Side-chain changes in a minibinder for LptA

The target was the lipopolysaccharide export system protein LptA from a Betaproteobacteria bacterium.

Target sequence: MSQATRIKTLCLSLMLGLVSPSLFAERADRTKPMTVEADHFVHDEARRISKFQGKVILSKGSLQIRADELEVIEDQEGYQSATALGKPVEFRQKREAVNEMIEGQARKLFYSARDEIVRLEDAAEMRRVVEGKAADLMQGELIVYDSRKERYEVNRAGSPASSTSAQASNPSGRVRVVIQPKVESKP

Starting binder sequence: MEYRVRARVVVPRPDGSPRRITGTAYIDVDGDTDDEAARRRWVVDRARRILARFLGLPRARIHLEVER

Predicted starting complex, target first:
């Protein structure tokens, strides 16, 4: 009687052991620790908030954010999000599958580790860099980069209603995309 | 109970120049003990661990002072 129960338990354990580590593998940047350099900081453990000021550099794997100010919040599950301010805030991150960089800048940046997104706000620019040269360039009021999907979304920064851009002499309200010629000769 | 810990850290940059970092950590201590010295040591150690993680530095490079 008890031997049949133990055999069933072992079979179940073996089935669980067949779950490949590759099925749970995370992206290289996702599992890396976040580090921050700054001139000044304030950490509040009870609120799970850290604030950094003065030539701030946030690093997480290949992700790097340079800003004047940074606030990092940790949620109850341990995921970090960051809000950065600068003139400009700059970010860069290596793409997972290819030897290319994603670079961007804005006056405000939000990063979510949980969602693996970067949101650029106010005078936003983003570009893909191949072998040290910009291949694509986007400009707008809001750019959302999803690093998991490696996708860009540009919200209508030049919308007539929201921008008052019909009167604007400020080019920062325009959406601009530059597409480079196809250069992928090797799969 | 909340402790205020002040920190001063000097980090060499890649070009060899020093970078000074200053700041404050508010460390929450859960569960009271009557041993104030042990509590202060725990607070300092906790703050050092947090800062070492954030700054990416060895703990020995971090100098802390608990206020009061």
């Amino acid at each position: 009687m008890s031997q049949a129960t133990r055999i069933k338990t072992l079979c179940l354990s073996l089935m669980l052991g067949l779950v490949s580590p590759s099925l749970f593998a995370e992206r290289a940047d996702r599992t890396k620790p976040m580090t921050v350099e700054a001139d000044h900081f304030v950490h509040d453990e009870a609120r799970r908030i850290s604030k950094f000021q003065g030539k701030v550099i946030l690093s997480k794997g290949s992700l790097q954010i340079r800003a004047d100010e940074l606030e990092v919040i940790e949620d109850q599950e341990g995921y970090q999000s960051a809000t950065a301010l600068g003139k400009p805030v700059e970010f860069r991150q290596k793409r997972e599958a290819v030897n290319e960089m994603i670079e961007g800048q804005a006056r405000k940046l939000f990063y979510s580790a949980r969602d693996e997104i970067v949101r650029l706000e106010d005078a936003a620019e983003m570009r893909r860099v191949v072998e040290g040269k910009a291949a694509d360039l986007m400009q707008g009021e809001l750019i959302v980069y999803d690093s998991r999907k490696e996708r860009y979304e540009v919200n209508r920064a030049g919308s007539p209603a929201s921008s008052t851009s019909a009167q604007a002499s400020n080019p920062s309200g325009r959406v601009r995309v530059v597409i480079q010629p196809k250069v992928e000769s090797k799969p | 109970m909340e402790y205020r810990v002040r920190a001063r850290v000097v980090v060499p940059r890649p070009d060899g120049s020093p970078r000074r970092i200053t700041g404050t950590a508010y460390i929450d201590v859960d569960g009271d003990t009557d041993d104030e010295a042990a509590r202060r040591r725990w607070v300092v150690d906790r703050a050092r661990r947090i800062l070492a993680r954030f700054l990416g530095l060895p703990r020995a490079r971090i100098h802390l002072e608990v206020e009061r």

All structures and outcomes described here were computed, and none was checked by experiment.

The first step, A25M in the binder's second strand, was predicted to stabilize the complex. Ala25 had touched only His43 of the target, whereas methionine reached Phe41 as well. Its long, flexible, nonpolar side chain probably covered these rings better than a methyl group could. This variant became the parent sequence.

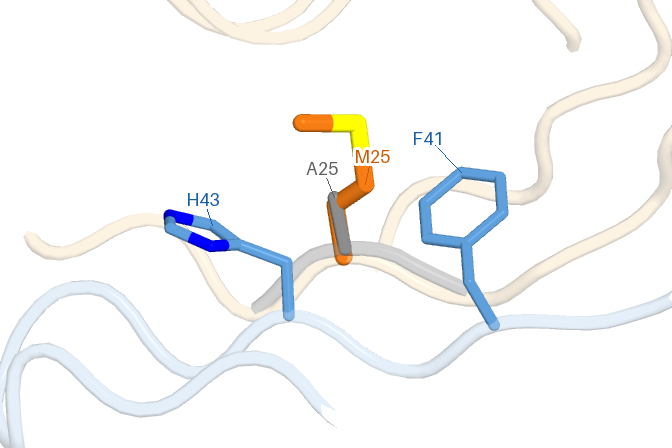
A25M beside target Phe41 and His43, with the old side chain in gray, the new one in orange and target residues in blue. Each close-up shows one of several predicted models, with close polar atoms joined by dashes; some don't hold up in repeat predictions, and the text doesn't count them.

Step 2 combined R19L and I21T in the same strand and was predicted to be neutral. Arg19 had formed salt bridges with target Glu37 and Asp39 and hydrogen bonds to the target backbone at Gly54 and Lys55. Leucine only leaned against Glu37. Ile21 had rested on target Ala38 and Phe41, while threonine instead hydrogen-bonded to the Ala38 backbone. The contacts did not explain why these losses cost so little. Neither change was kept.

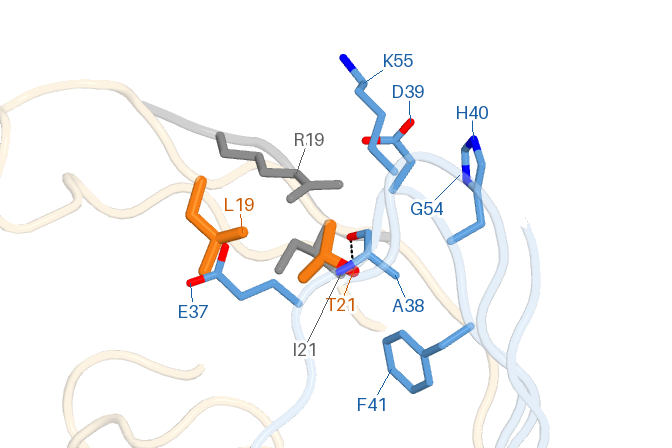
R19L and I21T with target residues including Glu37, Ala38, Asp39 and Phe41.

In step 3, L51N and F54Y in the binder's helix ranked worse than the parent sequence. Leu51 had lain against target Phe41, which the polar asparagine only grazed. Tyr54 retained the backbone hydrogen bond to target Val36 and the contact with Phe52, but lost Ser50. A new salt bridge from binder Arg53 to target Glu74 did not compensate. Poorer nonpolar cover of Phe41 was a plausible cause, though the changes were not separated. Both were dropped.

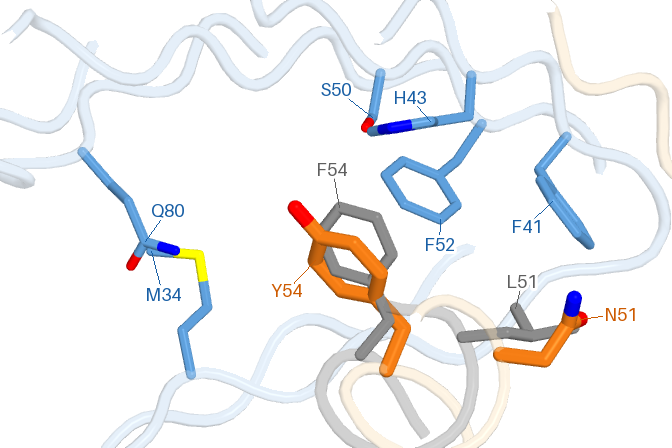
L51N and F54Y near target Phe41, His43, Ser50 and Phe52.

Step 4 paired F54Y with Y26W in the second strand, and the ranking was essentially unchanged. Trp26 lost tyrosine's contact with target Val42 but preserved the backbone hydrogen bonds to His43 and Glu45. Tyr54 kept the contacts of Phe54 and added a hydrogen bond to target Ser50, while binder Arg53 again met target Glu74. Tolerance of Tyr54 here cast further suspicion on L51N in the previous step. The parent sequence stayed as it was.

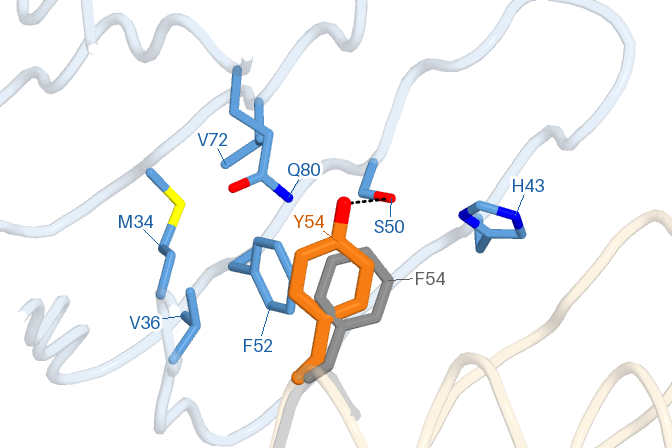
F54Y among target residues including Val36, Ser50 and Phe52.

R19H and I21K, made together in step 5, were predicted to be strongly deleterious and were discarded. The binder could no longer be placed reliably, so its new contacts were unknown. The pair removed the arginine serving target Glu37 and Asp39 and put a charge where isoleucine had covered target Ala38 and Phe41. Burying lysine against such nonpolar groups would be costly, which offered one explanation.

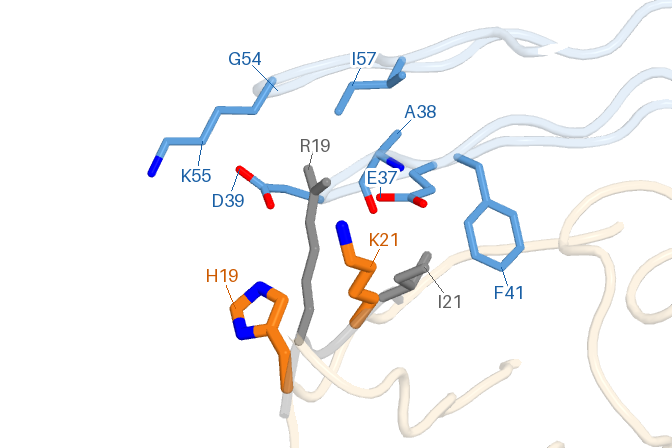
R19H and I21K with target Glu37, Ala38, Asp39 and Phe41.

Step 6, T24V, had no appreciable predicted effect and was not adopted. Both residues hydrogen-bonded through their backbone to target Phe41 and His43, joining the binder's second strand to a target strand. Valine resembles threonine in shape and also suits strands, so the hydroxyl group appeared dispensable.

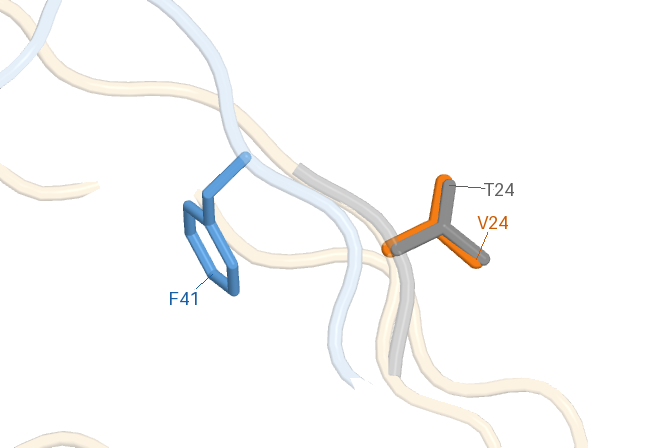
T24V near target Phe41, with the old binder laid onto the new pose.

Step 7 introduced E2Q in the first strand and D28I in the second, and ranked level with the parent sequence. Glu2 had sat near the similarly charged target Asp44, while uncharged glutamine just brushed Asp44 and Ala46. Ile28 kept aspartate's backbone hydrogen bond to target Glu45 and added nonpolar contact with Glu45 and Ala46. Removing negative charge near these acidic residues brought no net gain, and the pair was set aside.

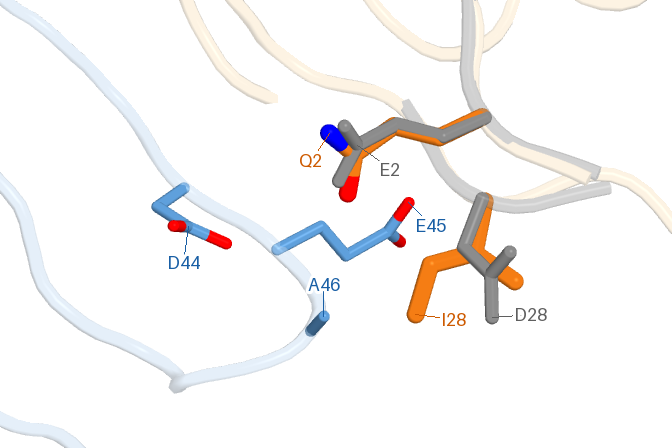
E2Q and D28I beside target Asp44, Glu45 and Ala46.

I50M, the helix change in step 8, was predicted to diminish binding. Methionine maintained isoleucine's contact with target His43 and extended to Glu45, but binder Phe54 lost its hold on target Ser50 and Phe52. The longer side chain may have disturbed the seating of the helix, so an added contact came at a neighbour's expense. Ile50 was retained.

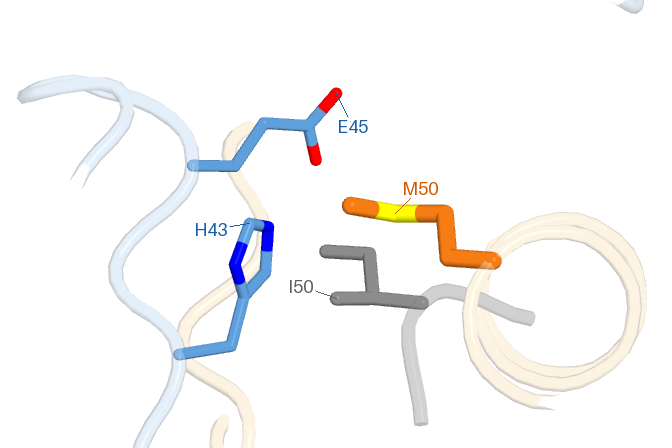
I50M next to target His43 and Glu45.

Step 9 made I21N alone, which ranked far worse and was rejected. Asparagine exchanged isoleucine's contacts with target Ala38 and Phe41 for a hydrogen bond to the Ala38 backbone. Threonine had made the same exchange in step 2, alongside R19L, without evident harm, so the contacts alone did not explain the drop. Threonine shares isoleucine's branching at the beta carbon and retains a methyl group, which may suit this strand position better than asparagine or lysine.

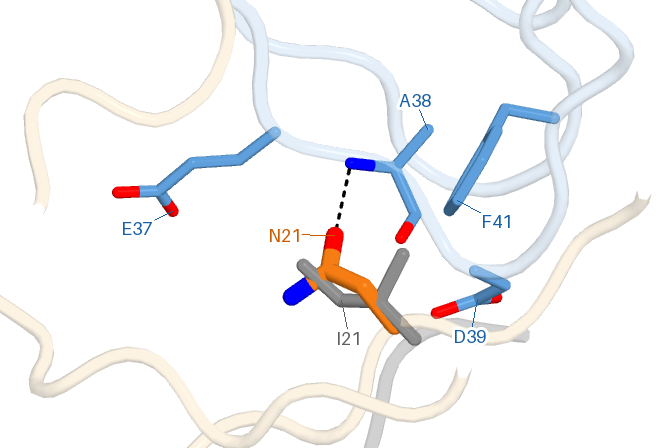
I21N with target Glu37, Ala38, Asp39 and Phe41.

In step 10, E2M and A7G in the first strand were predicted to destabilize the complex. Met2 removed the like-charge pairing with target Asp44 but found no lasting partner. Gly7 gave up alanine's contact with target Phe41. The missing methyl group, or glycine's tendency to loosen a strand, could have been responsible, although E2M could not be excluded. Neither was carried forward.

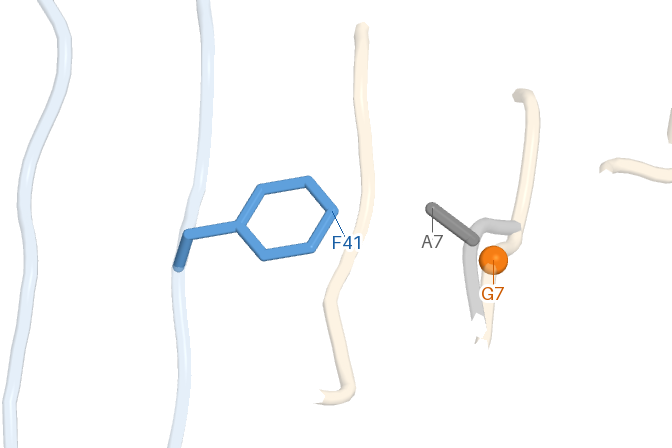
A7G beside target Phe41.

Step 11 made R19H by itself, and the change was predicted to be neutral. Histidine replaced the salt bridges to target Glu37 and Asp39 with hydrogen bonds and lost the links to the target backbone at Gly54 and Lys55. Arginine's charge therefore seemed optional, and the large loss in step 5 pointed to I21K, alone or in combination. Arg19 stayed in the parent sequence.

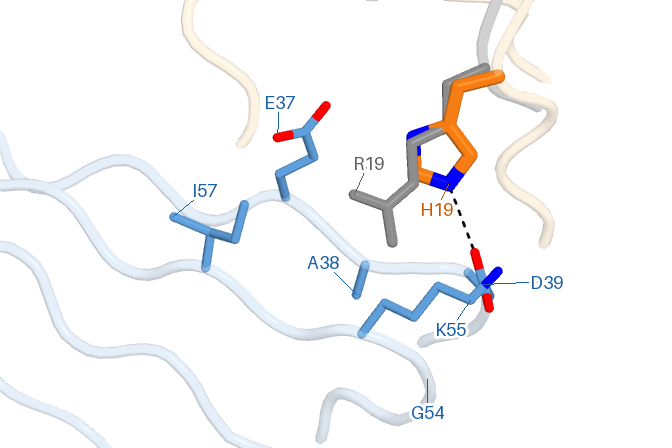
R19H with target Glu37, Asp39, Gly54 and Lys55.

T22N, in step 12, ranked worse and was not kept. The second strand's backbone hydrogen bonds to target Asp39 and Phe41 survived, but threonine's bond to target His40 disappeared, and binder Ile21 came away from target Ala38. Threonine probably supplied both a well-placed hydroxyl and a preference for strand geometry that asparagine lacks.

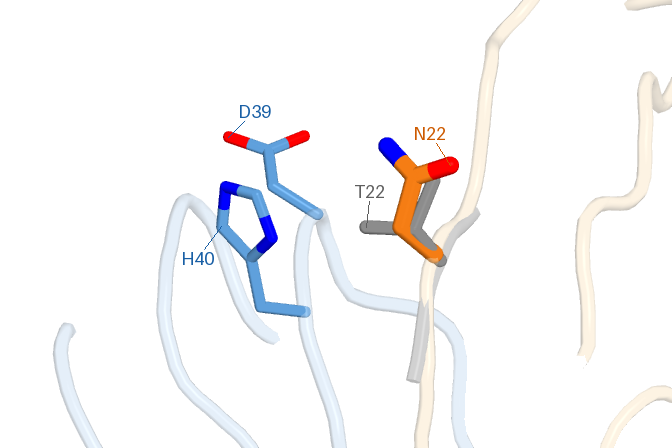
T22N facing target Asp39 and His40.

Step 13, G23K, was predicted to diminish binding sharply, and no dependable bound arrangement emerged. Gly23 had only skimmed target Phe41, but it lay between Thr22 and Thr24, in the middle of the binder's paired strand. A long, charged side chain probably had no room there without pushing the strands apart. Glycine was retained.

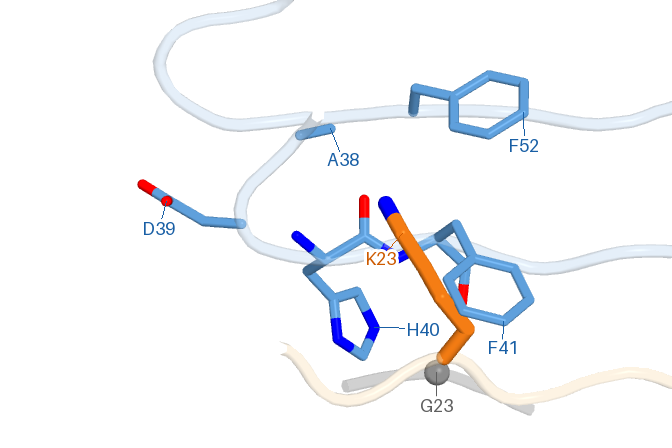
G23K near target Phe41 and Phe52, with the variant laid onto the earlier design's pose.

F54I, the change in step 14, was predicted to be beneficial. The binder shifted, and Ile54 settled against target Phe41 and His43, leaving phenylalanine's contacts with Val36, Ser50 and Phe52. Binder Arg53 gained salt bridges to target Glu45 and Glu74, although it also approached the positive Arg48, and binder Ala7 lost touch with Phe41. The smaller aliphatic side chain may have let the helix seat more favorably than phenylalanine or tyrosine did. This variant became the parent sequence.

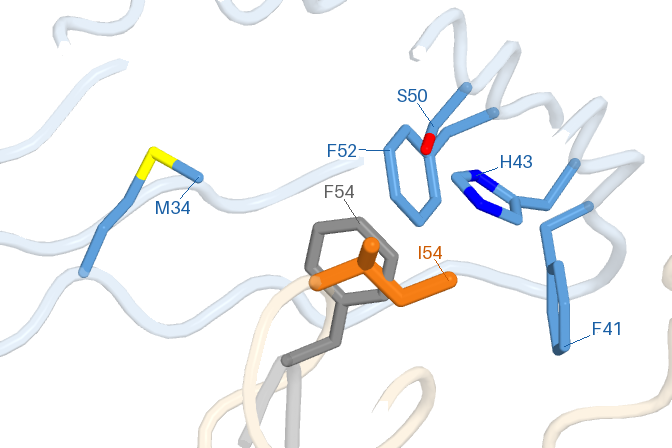
F54I with target Phe41, His43, Ser50 and Phe52.

Step 15 combined M1G and Y26L, ranked better, and was adopted. Neither methionine nor glycine at position 1 had a persistent target contact. Leu26 preserved the backbone hydrogen bonds to target His43 and Glu45 but lost tyrosine's contact with Val42, while binder Leu57 newly reached target Glu37. These small differences did not clearly explain the gain, and neither change could be credited alone.

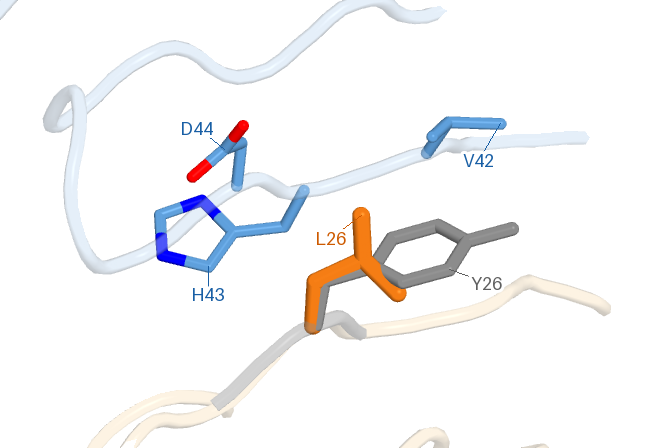
Y26L near target Val42, His43 and Asp44.

The best design overall carried A25M, F54I, M1G and Y26L. It ranked far better than the starting binder, and its interface was predicted with confidence.

Final binder sequence: GEYRVRARVVVPRPDGSPRRITGTMLIDVDGDTDDEAARRRWVVDRARRILARILGLPRARIHLEVER

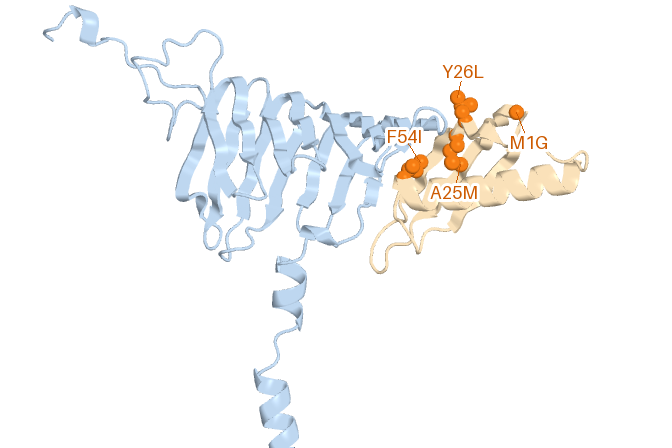
The whole final complex, with the target in pale blue, the binder in pale orange and side chains differing from the start as orange spheres.

The predictions favored a binder that paired a strand with the target from Asp39 to Glu45, using the backbone at binder positions 22, 24 and 26. Threonine suited position 22, where it also engaged target His40, and glycine left room at 23. Position 24 accepted threonine or valine, and 26 needed no aromatic ring.

They also favored nonpolar cover for target Phe41 and His43, supplied in the final model by binder Ala7, Ile21, Met25, Ile50, Leu51 and Ile54. Methionine at 25 and isoleucine at 54 had the clearest support, since each improved the ranking alone. Nearby, binder Leu55 lay against target Phe52 and bonded to the Val36 backbone, and binder Leu57 covered target Thr35 and Glu37. Binder Arg19, Arg46 and Arg53 met the target's acidic residues, though Arg19 was replaceable and the others were never varied.

The predictions argued most strongly against lysine at binder position 23 and asparagine at 21, and also against methionine at 50 and asparagine at 22. Lysine at 21, asparagine at 51 and glycine at 7 were suspect, but had appeared only in paired changes.